# Recognizing a helical face of bacteriohemerythrin

A glycine lies in the middle of this site on a cyanobacterial bacteriohemerythrin. Having no side chain, it leaves a shallow dip in a helical surface bordered by leucines and acidic residues. The binder is a 91-residue miniprotein that lays two helices across this face. Every structure and outcome here is computed, and none rests on a binding measurement.

Target sequence: MPYTVSSLSTMQTPQWSKEYETGFPVIDQQHKEMFGLVGELQQAMVKPNQEAEIKSLIEQLLQDTVNHFALEEGLMLEHDYPSYEEHKQIHDRLTRKIQKVLHSIETEKDTSIINTELSHFLHQWLVHHIQGQDQKMIQFFREQNIRDAIPTYV

Starting binder: DEEIIRRLAVRLLKKIARYWREVRYLLKNGKDEKSGKKAKKLLIKIKRLARIVAMLILILNRNRHSDDDDDDDFDFALFAEFLELLEEEEQ

Structure prediction before any mutation:
Amino acid sequence: MPYTVSSLSTMQTPQWSKEYETGFPVIDQQHKEMFGLVGELQQAMVKPNQEAEIKSLIEQLLQDTVNHFALEEGLMLEHDYPSYEEHKQIHDRLTRKIQKVLHSIETEKDTSIINTELSHFLHQWLVHHIQGQDQKMIQFFREQNIRDAIPTYV
Amino acid sequence: DEEIIRRLAVRLLKKIARYWREVRYLLKNGKDEKSGKKAKKLLIKIKRLARIVAMLILILNRNRHSDDDDDDDFDFALFAEFLELLEEEEQ
Repeated sequence: MPYTVSSLSTMQTPQWSKEYETGFPVIDQQHKEMFGLVGELQQAMVKPNQEAEIKSLIEQLLQDTVNHFALEEGLMLEHDYPSYEEHKQIHDRLTRKIQKVLHSIETEKDTSIINTELSHFLHQWLVHHIQGQDQKMIQFFREQNIRDAIPTYV
Repeated sequence: DEEIIRRLAVRLLKKIARYWREVRYLLKNGKDEKSGKKAKKLLIKIKRLARIVAMLILILNRNRHSDDDDDDDFDFALFAEFLELLEEEEQ
């Protein structure tokens, strides 16, 4: 049974929260935009006749995900982040999953894959990744006193 | 957002250049196995950096207007040529 978001509080909708802030404005803005896309995806999935909108949202999510991961991975390499490979592997797995979803929609016409279980997975993935791997990454950057467009919080 | 990505790409290119100069020094002046191992480690770092810079440049080019054709092609072709040069130097 796919998990549904229909009866829960707005706190359980995939919405941006200040507790997800890393303190790096560009990263936080990109995270906020990704949460917004997942939220729009959830809303479209509970309505009939939204297949075209859902595909468009997943395409946009893929593009935003690729852009966001490239920025993070570039920052990781700039700072010689020791866990770069582990973090990148986690990024690559999500990217491949989104690509497979689009492939199924485009080539197999199998709309069963676009359900609330997918949007719930994406939301949980984002929360878990941001509060885990991304926080560890940001803490490492902060200790190195990043001087460019990412503010220092010490 | 585009400016932050551009500046990051520039900083990564500068890091590649610094590592490449050190590699060339080690290959010209290194006399032992330690120098060879260090140069190999630096080349691996350069390869990682170059892959990300290529991705950042692709992102920047996608954000340009579609009728901005010659400038986009030049920047991408130059960077791809640089990547090919780095891969040849690796072996």

The glycine is target G74. The binder's first helix covers it and reaches target E78 and D80, while the second runs from target E85 past L77 to Q63. Each variant is built on the incumbent, the best design so far, and its swaps carry forward only if it displaces that design.

## R7N and L49Y

Binder R7, in the first helix, has no lasting contact, while L49, in the second, rests against target L77. Under R7N and L49Y, predicted affinity for the target goes down sharply.

Y49 keeps that contact and hydrogen-bonds to the L77 backbone, but binder K15 loses its own bond there and its salt bridge to target D80. The tyrosine may displace the lysine, though neither swap is tested alone.

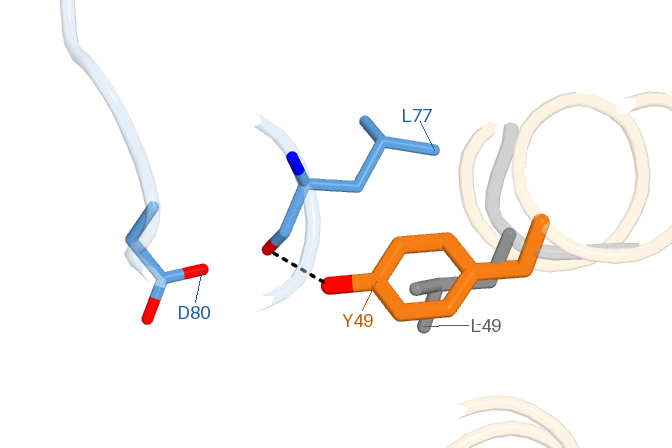
L49Y beside target L77 and D80, with the old side chain in gray, the new one in orange and target residues in blue. Here and below, any dashes link polar atoms that lie close in one sampled model; only those that persist from model to model count as bonds in the text.

## I52K and R62H

In the binder's second helix, I52 touches target E73, and R62 touches target Q63 and hydrogen-bonds to N67. In the I52K and R62H variant, modelled recognition of the target is much poorer.

K52 forms a salt bridge with E73 and lies along target A70, G74 and L77, but H62 only grazes Q63 and the binder shifts. The new bridge apparently cannot offset the disruption, which could stem from either swap.

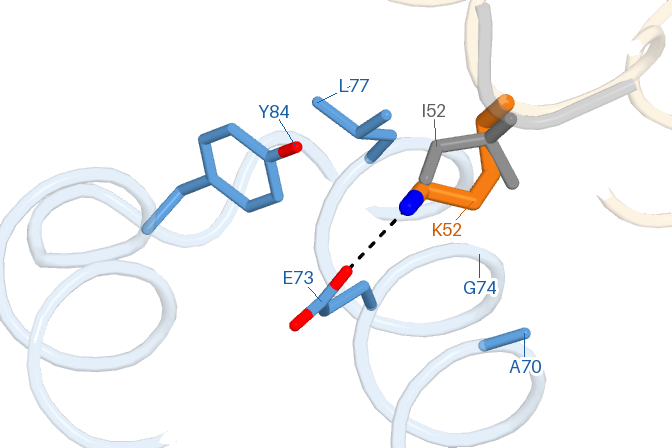
I52K with target A70, E73, G74 and L77.

## L8K

Binder L8, in the first helix, sits against target G74, L75 and E78. The predicted grip of the L8K variant loosens greatly.

No reliable binding arrangement emerges. Burying a charge against glycine and leucine probably costs more than the nearby glutamate can repay.

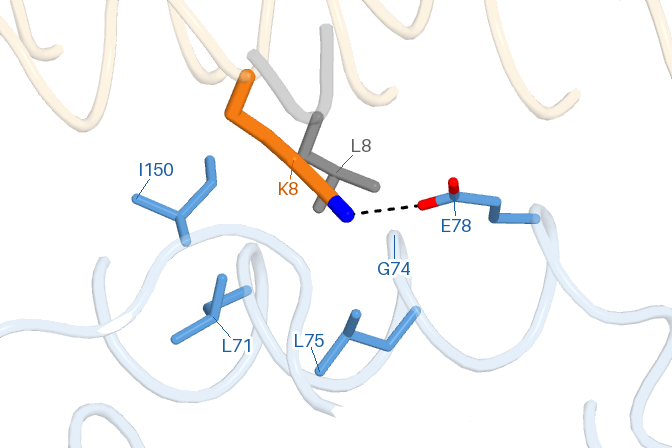
L8K with target G74, L75 and E78.

## R11A

One turn along, binder R11 lies against target E78 and forms a salt bridge with it. With R11A, the design is likely a poorer binder than the incumbent.

A11 touches target P151 instead. A methyl group offers neither arginine's reach nor its charge, so the lost pairing is the probable cause.

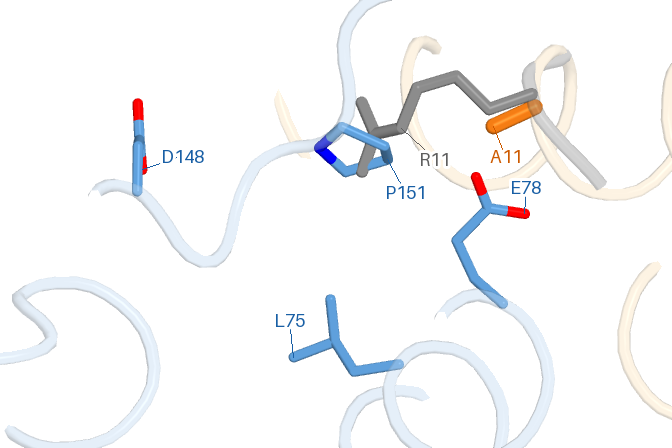
R11A with target E78 and P151.

## R48I

Binder R48, in the second helix, leans on target L77 and pairs with E85. Benchmarked against the incumbent, the R48I variant ranks far lower for predicted binding.

Its placement on the target is uncertain. Arginine can cover a leucine with its hydrocarbon stem while its tip meets an acid, and isoleucine presumably fails for lack of that dual character.

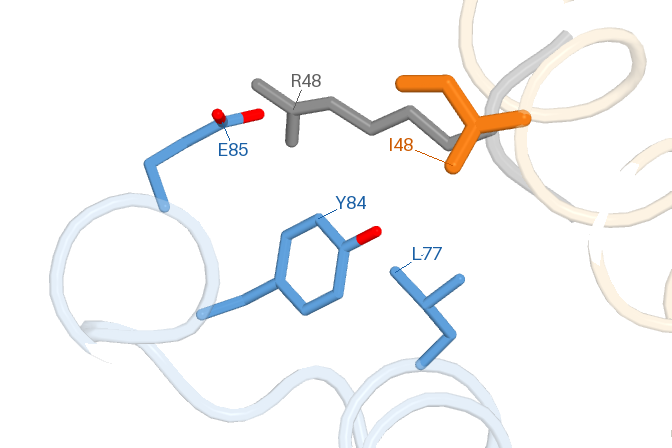
R48I with target L77, Y84 and E85.

## R48L and L56I

The same arginine becomes leucine, while binder L56, which touches target A70 from the second helix, becomes isoleucine. Under R48L and L56I, computed affinity drops steeply.

L48 still meets target L77 but cannot pair with E85, and I56 hardly reaches A70. The result echoes R48I and suggests that position 48 needs its charge, although L56I may contribute.

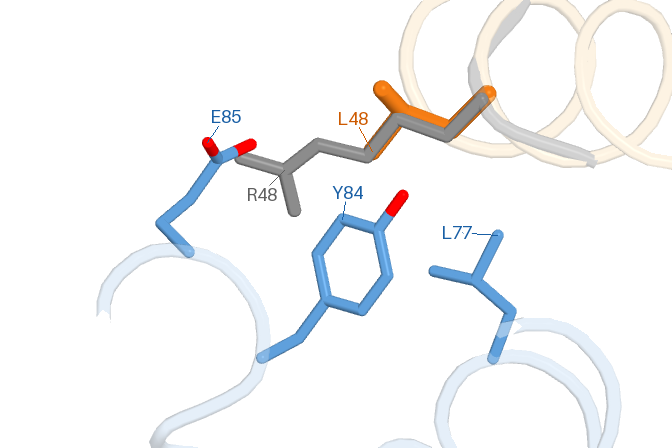
R48L with target L77, Y84 and E85.

## I52V

Binder I52, the neighbor of target E73, is shortened by one carbon. In the I52V variant, predicted recognition is better, and it becomes the incumbent.

V52 touches both E73 and target L77, and binder M55 gains contact with target V66. The smaller side chain plausibly lets the second helix settle more snugly.

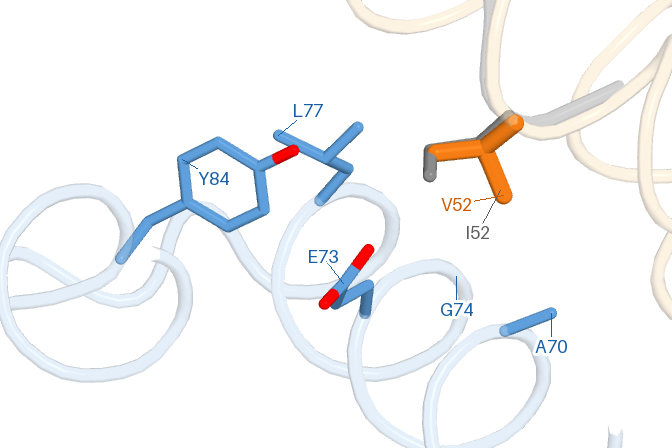
I52V with target E73, G74 and L77.

## L12Y and Y19F

In the binder's first helix, L12 covers target G74 and E78, while Y19 just brushes D80. The modelled grip of the L12Y and Y19F variant loosens severely.

No dependable complex is predicted. A tyrosine ring may be too large for the close approach over G74, but the two swaps are not separated.

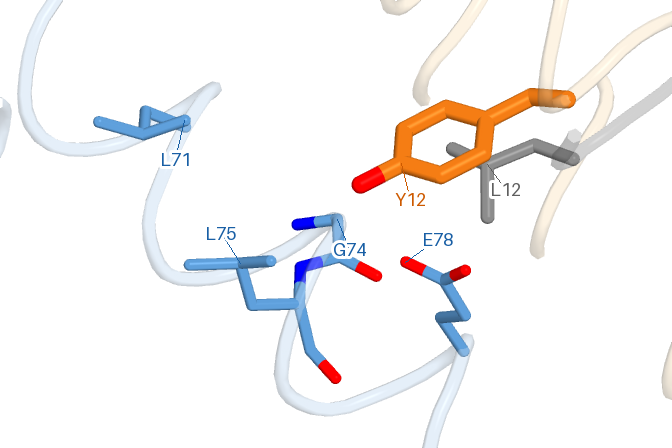
L12Y with target G74, L75 and E78.

## L8F

Binder L8, against target G74, L75 and E78, now becomes aromatic. L8F likely makes a weaker binder than the incumbent.

F8 keeps G74 and L75 and reaches target L71 and I150. However, binder L12 leaves G74, and K15 loses its bonds to the target L77 backbone and D80, which pairs with binder K45 instead. The ring seems to gain contacts at its neighbors' expense.

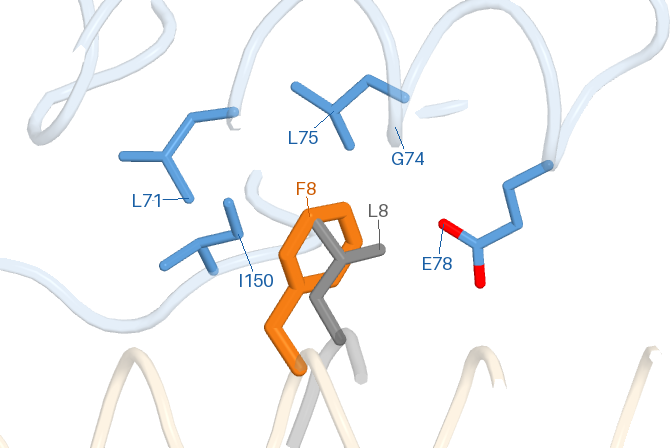
L8F with target L71, G74, L75 and I150.

## I5F and L56I

Binder I5, in the first helix, has no persistent contact, and L56 lay against target A70 in the starting design. Set against the incumbent, the I5F and L56I variant ranks higher for predicted binding and takes its place.

F5 spreads over target N67, A70 and L71, while I56 makes no regular contact. Binder L8 trades target L75 and E78 for L71. The ring's cover of a largely nonpolar patch is an attractive explanation, but I56 may help make room, and the gain belongs to the pair.

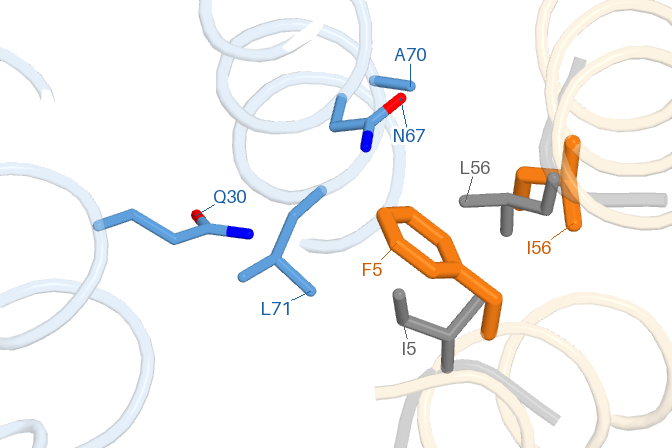
I5F and L56I with target N67, A70 and L71.

## I4F and K15Y

Binder I4, early in the first helix, touches target V26 and I150. Binder K15 hydrogen-bonds to the backbone of target L77 and E78 and pairs with D80. Under I4F and K15Y, expected affinity falls a long way.

F4 meets target V26, L71 and A149, while binder F5 loses A70 and L8 loses L71. Y15 merely rests against E78. Crowding at position 4 and lost polar bonds at position 15 are both plausible causes.

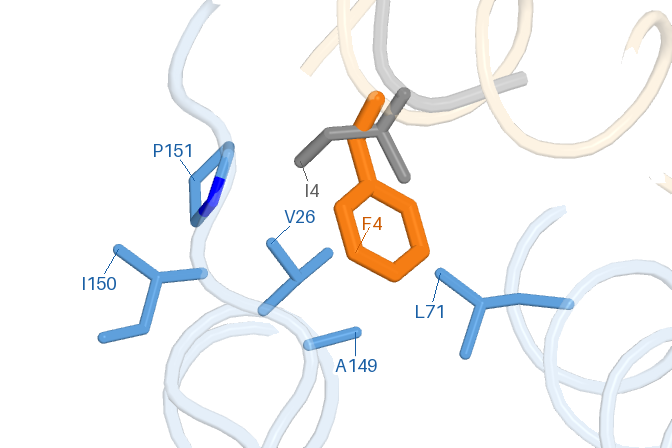
I4F with target V26, L71 and A149.

## I4V

Binder I4, between target V26 and I150, is trimmed to valine. In the I4V variant, modelled recognition is intact but no better, so the incumbent stays.

V4 keeps V26 and gives up I150, suggesting that the latter contact matters little.

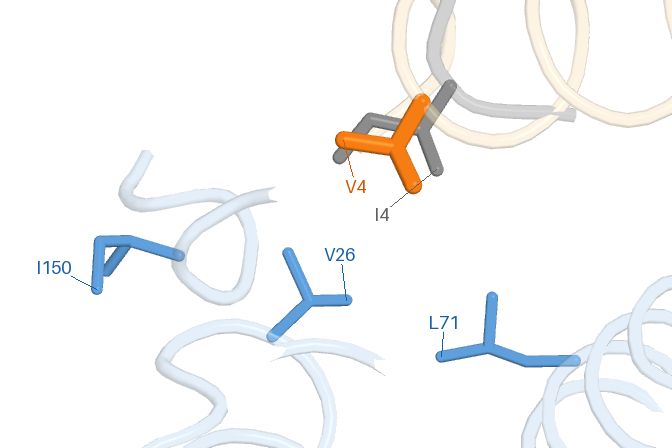
I4V with target V26, L71 and I150.

## I4R and R11A

These swaps replace binder I4, beside target V26 and I150, and R11, the partner of target E78. The computed grip of the I4R and R11A variant loosens drastically.

R4 retains only V26, and A11 touches E78 without a salt bridge. R11A was already unfavorable alone, and a charge in the nonpolar surroundings of position 4 may add to the cost.

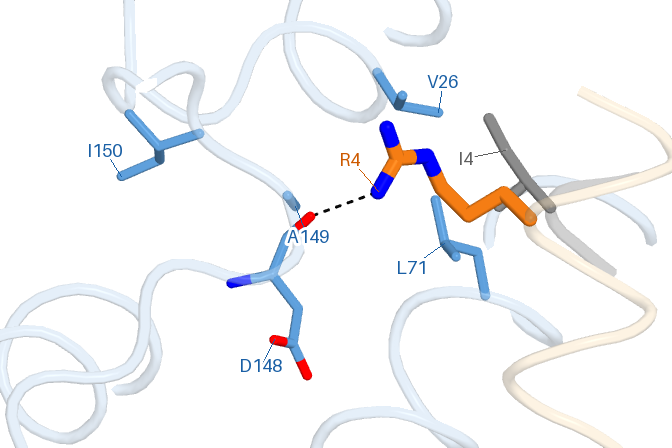
I4R with target V26, L71 and I150.

## Y19E

Binder Y19 makes only glancing contact with target D80. Y19E likely leaves binding on par with the incumbent, which is retained.

E19 puts a negative charge near D80, and binder K15 loses its bond to the target L77 backbone. Yet K15 keeps its bridge to D80 and binder K45 adds another, perhaps offsetting the repulsion.

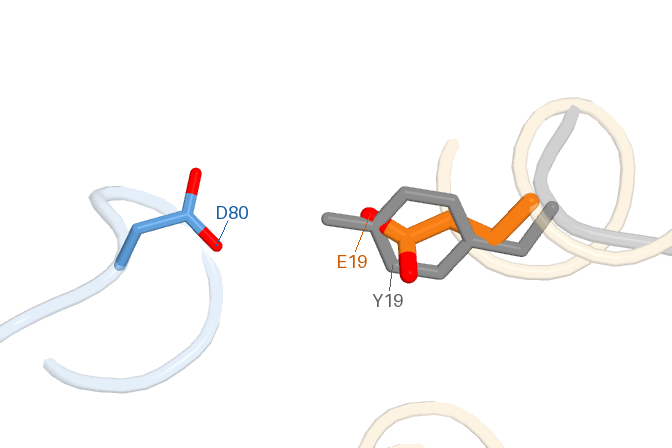
Y19E with target D80.

## L8R and K15H

Binder L8 now lies against target L71 and G74, while K15 bonds to D80 and the backbone of L77 and E78. Compared with the incumbent, the L8R and K15H variant ranks much lower for predicted binding.

The binder shifts, leaving R8 skimming target Y153 and H15 without a stable partner. Binder F5 also loses target A70 and L71. As with L8K, charge at position 8 seems unwelcome, though K15H may share responsibility.

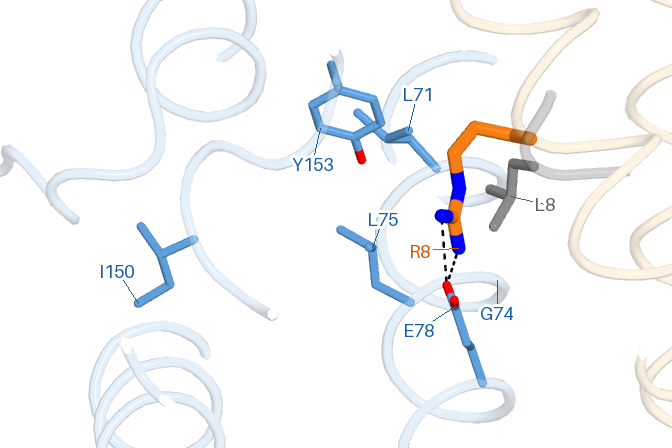
L8R with target L71, G74 and Y153.

## Y19A and R62Q

Binder Y19 sits at the fringe near target D80, and R62 now touches and hydrogen-bonds to target Q63. Under Y19A and R62Q, predicted affinity holds steady, and the incumbent remains.

A19 is out of contact, while Q62 preserves the hydrogen bond, so a neutral polar group appears sufficient there. Binder K15 again loses its bond to the target L77 backbone without evident harm.

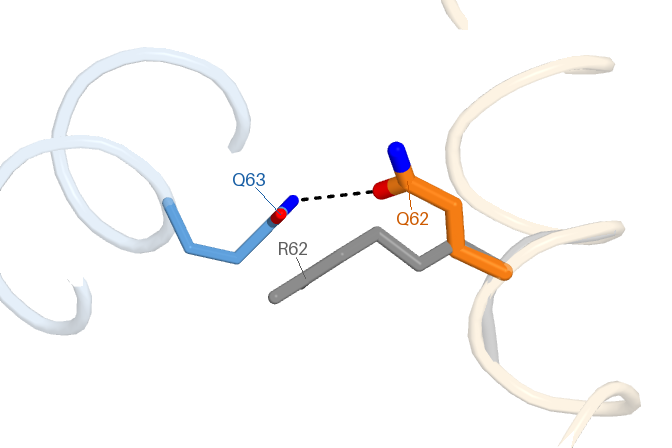
R62Q with target Q63.

## R7K

In the incumbent, binder R7 lies against P151 and Y153 in the target's terminal loop. In the R7K variant, computed recognition is essentially unchanged, and the swap is not kept.

K7 has no lasting contact, while binder I4 picks up Y153. The arginine's hold on the loop seems dispensable.

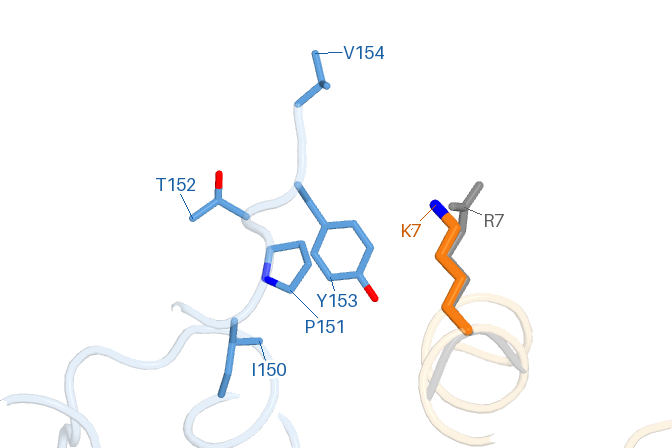
R7K with target P151 and Y153.

## R7E

Binder R7, beside target P151 and Y153, now has its charge reversed. The modelled grip of the R7E variant neither tightens nor loosens, and the incumbent stands.

E7 also stays clear of the target. Tolerance of either charge suggests that L49Y drove the earlier loss alongside R7N, although that remains an inference.

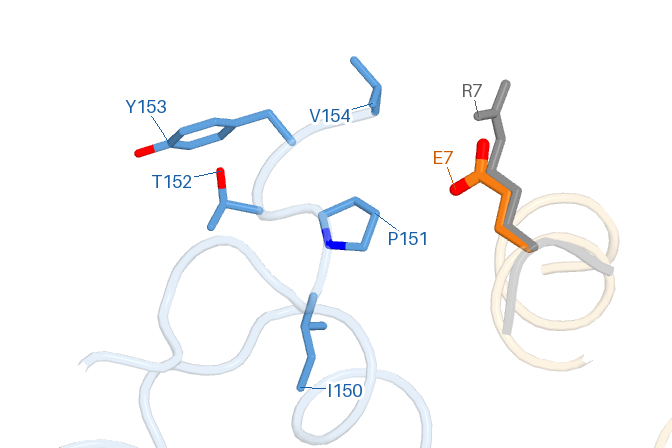
R7E with target P151 and Y153.

## What this target asks of a binder

The best design carries I5F, I52V and L56I. It is predicted to bind better than the starting design, with a confidently modelled interface.

Final binder: DEEIFRRLAVRLLKKIARYWREVRYLLKNGKDEKSGKKAKKLLIKIKRLARVVAMIILILNRNRHSDDDDDDDFDFALFAEFLELLEEEEQ

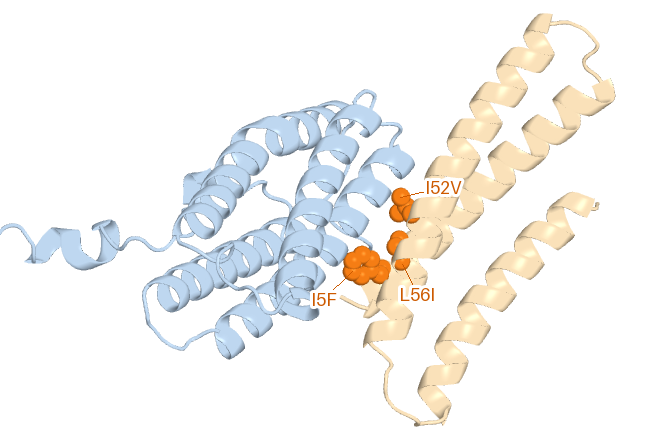
The final complex, with the target in pale blue, the binder in pale orange and side chains that differ from the start as orange spheres.

The predictions favor a closely fitted nonpolar center. Binder position 8, over target L71 and G74, prefers leucine to either a ring or a positive charge. Valine suits position 52, and phenylalanine at 5, together with isoleucine at 56, suits the patch around target A70. Leucine remains the safer choice at 12 and 49, where tyrosine appears only in unfavorable pairs of swaps.

Around that center, the predictions favor long, positive side chains facing the target's acids: binder R11 for E78, R48 for E85 and, on less direct evidence, K15 for D80. The margins are more forgiving. Position 4 accepts isoleucine or valine, 62 accepts arginine or glutamine, and 7 and 19 tolerate varied chemistry. The changes to avoid are adding charge or bulk over target G74 and giving up the surrounding salt bridges, even in exchange for new contacts.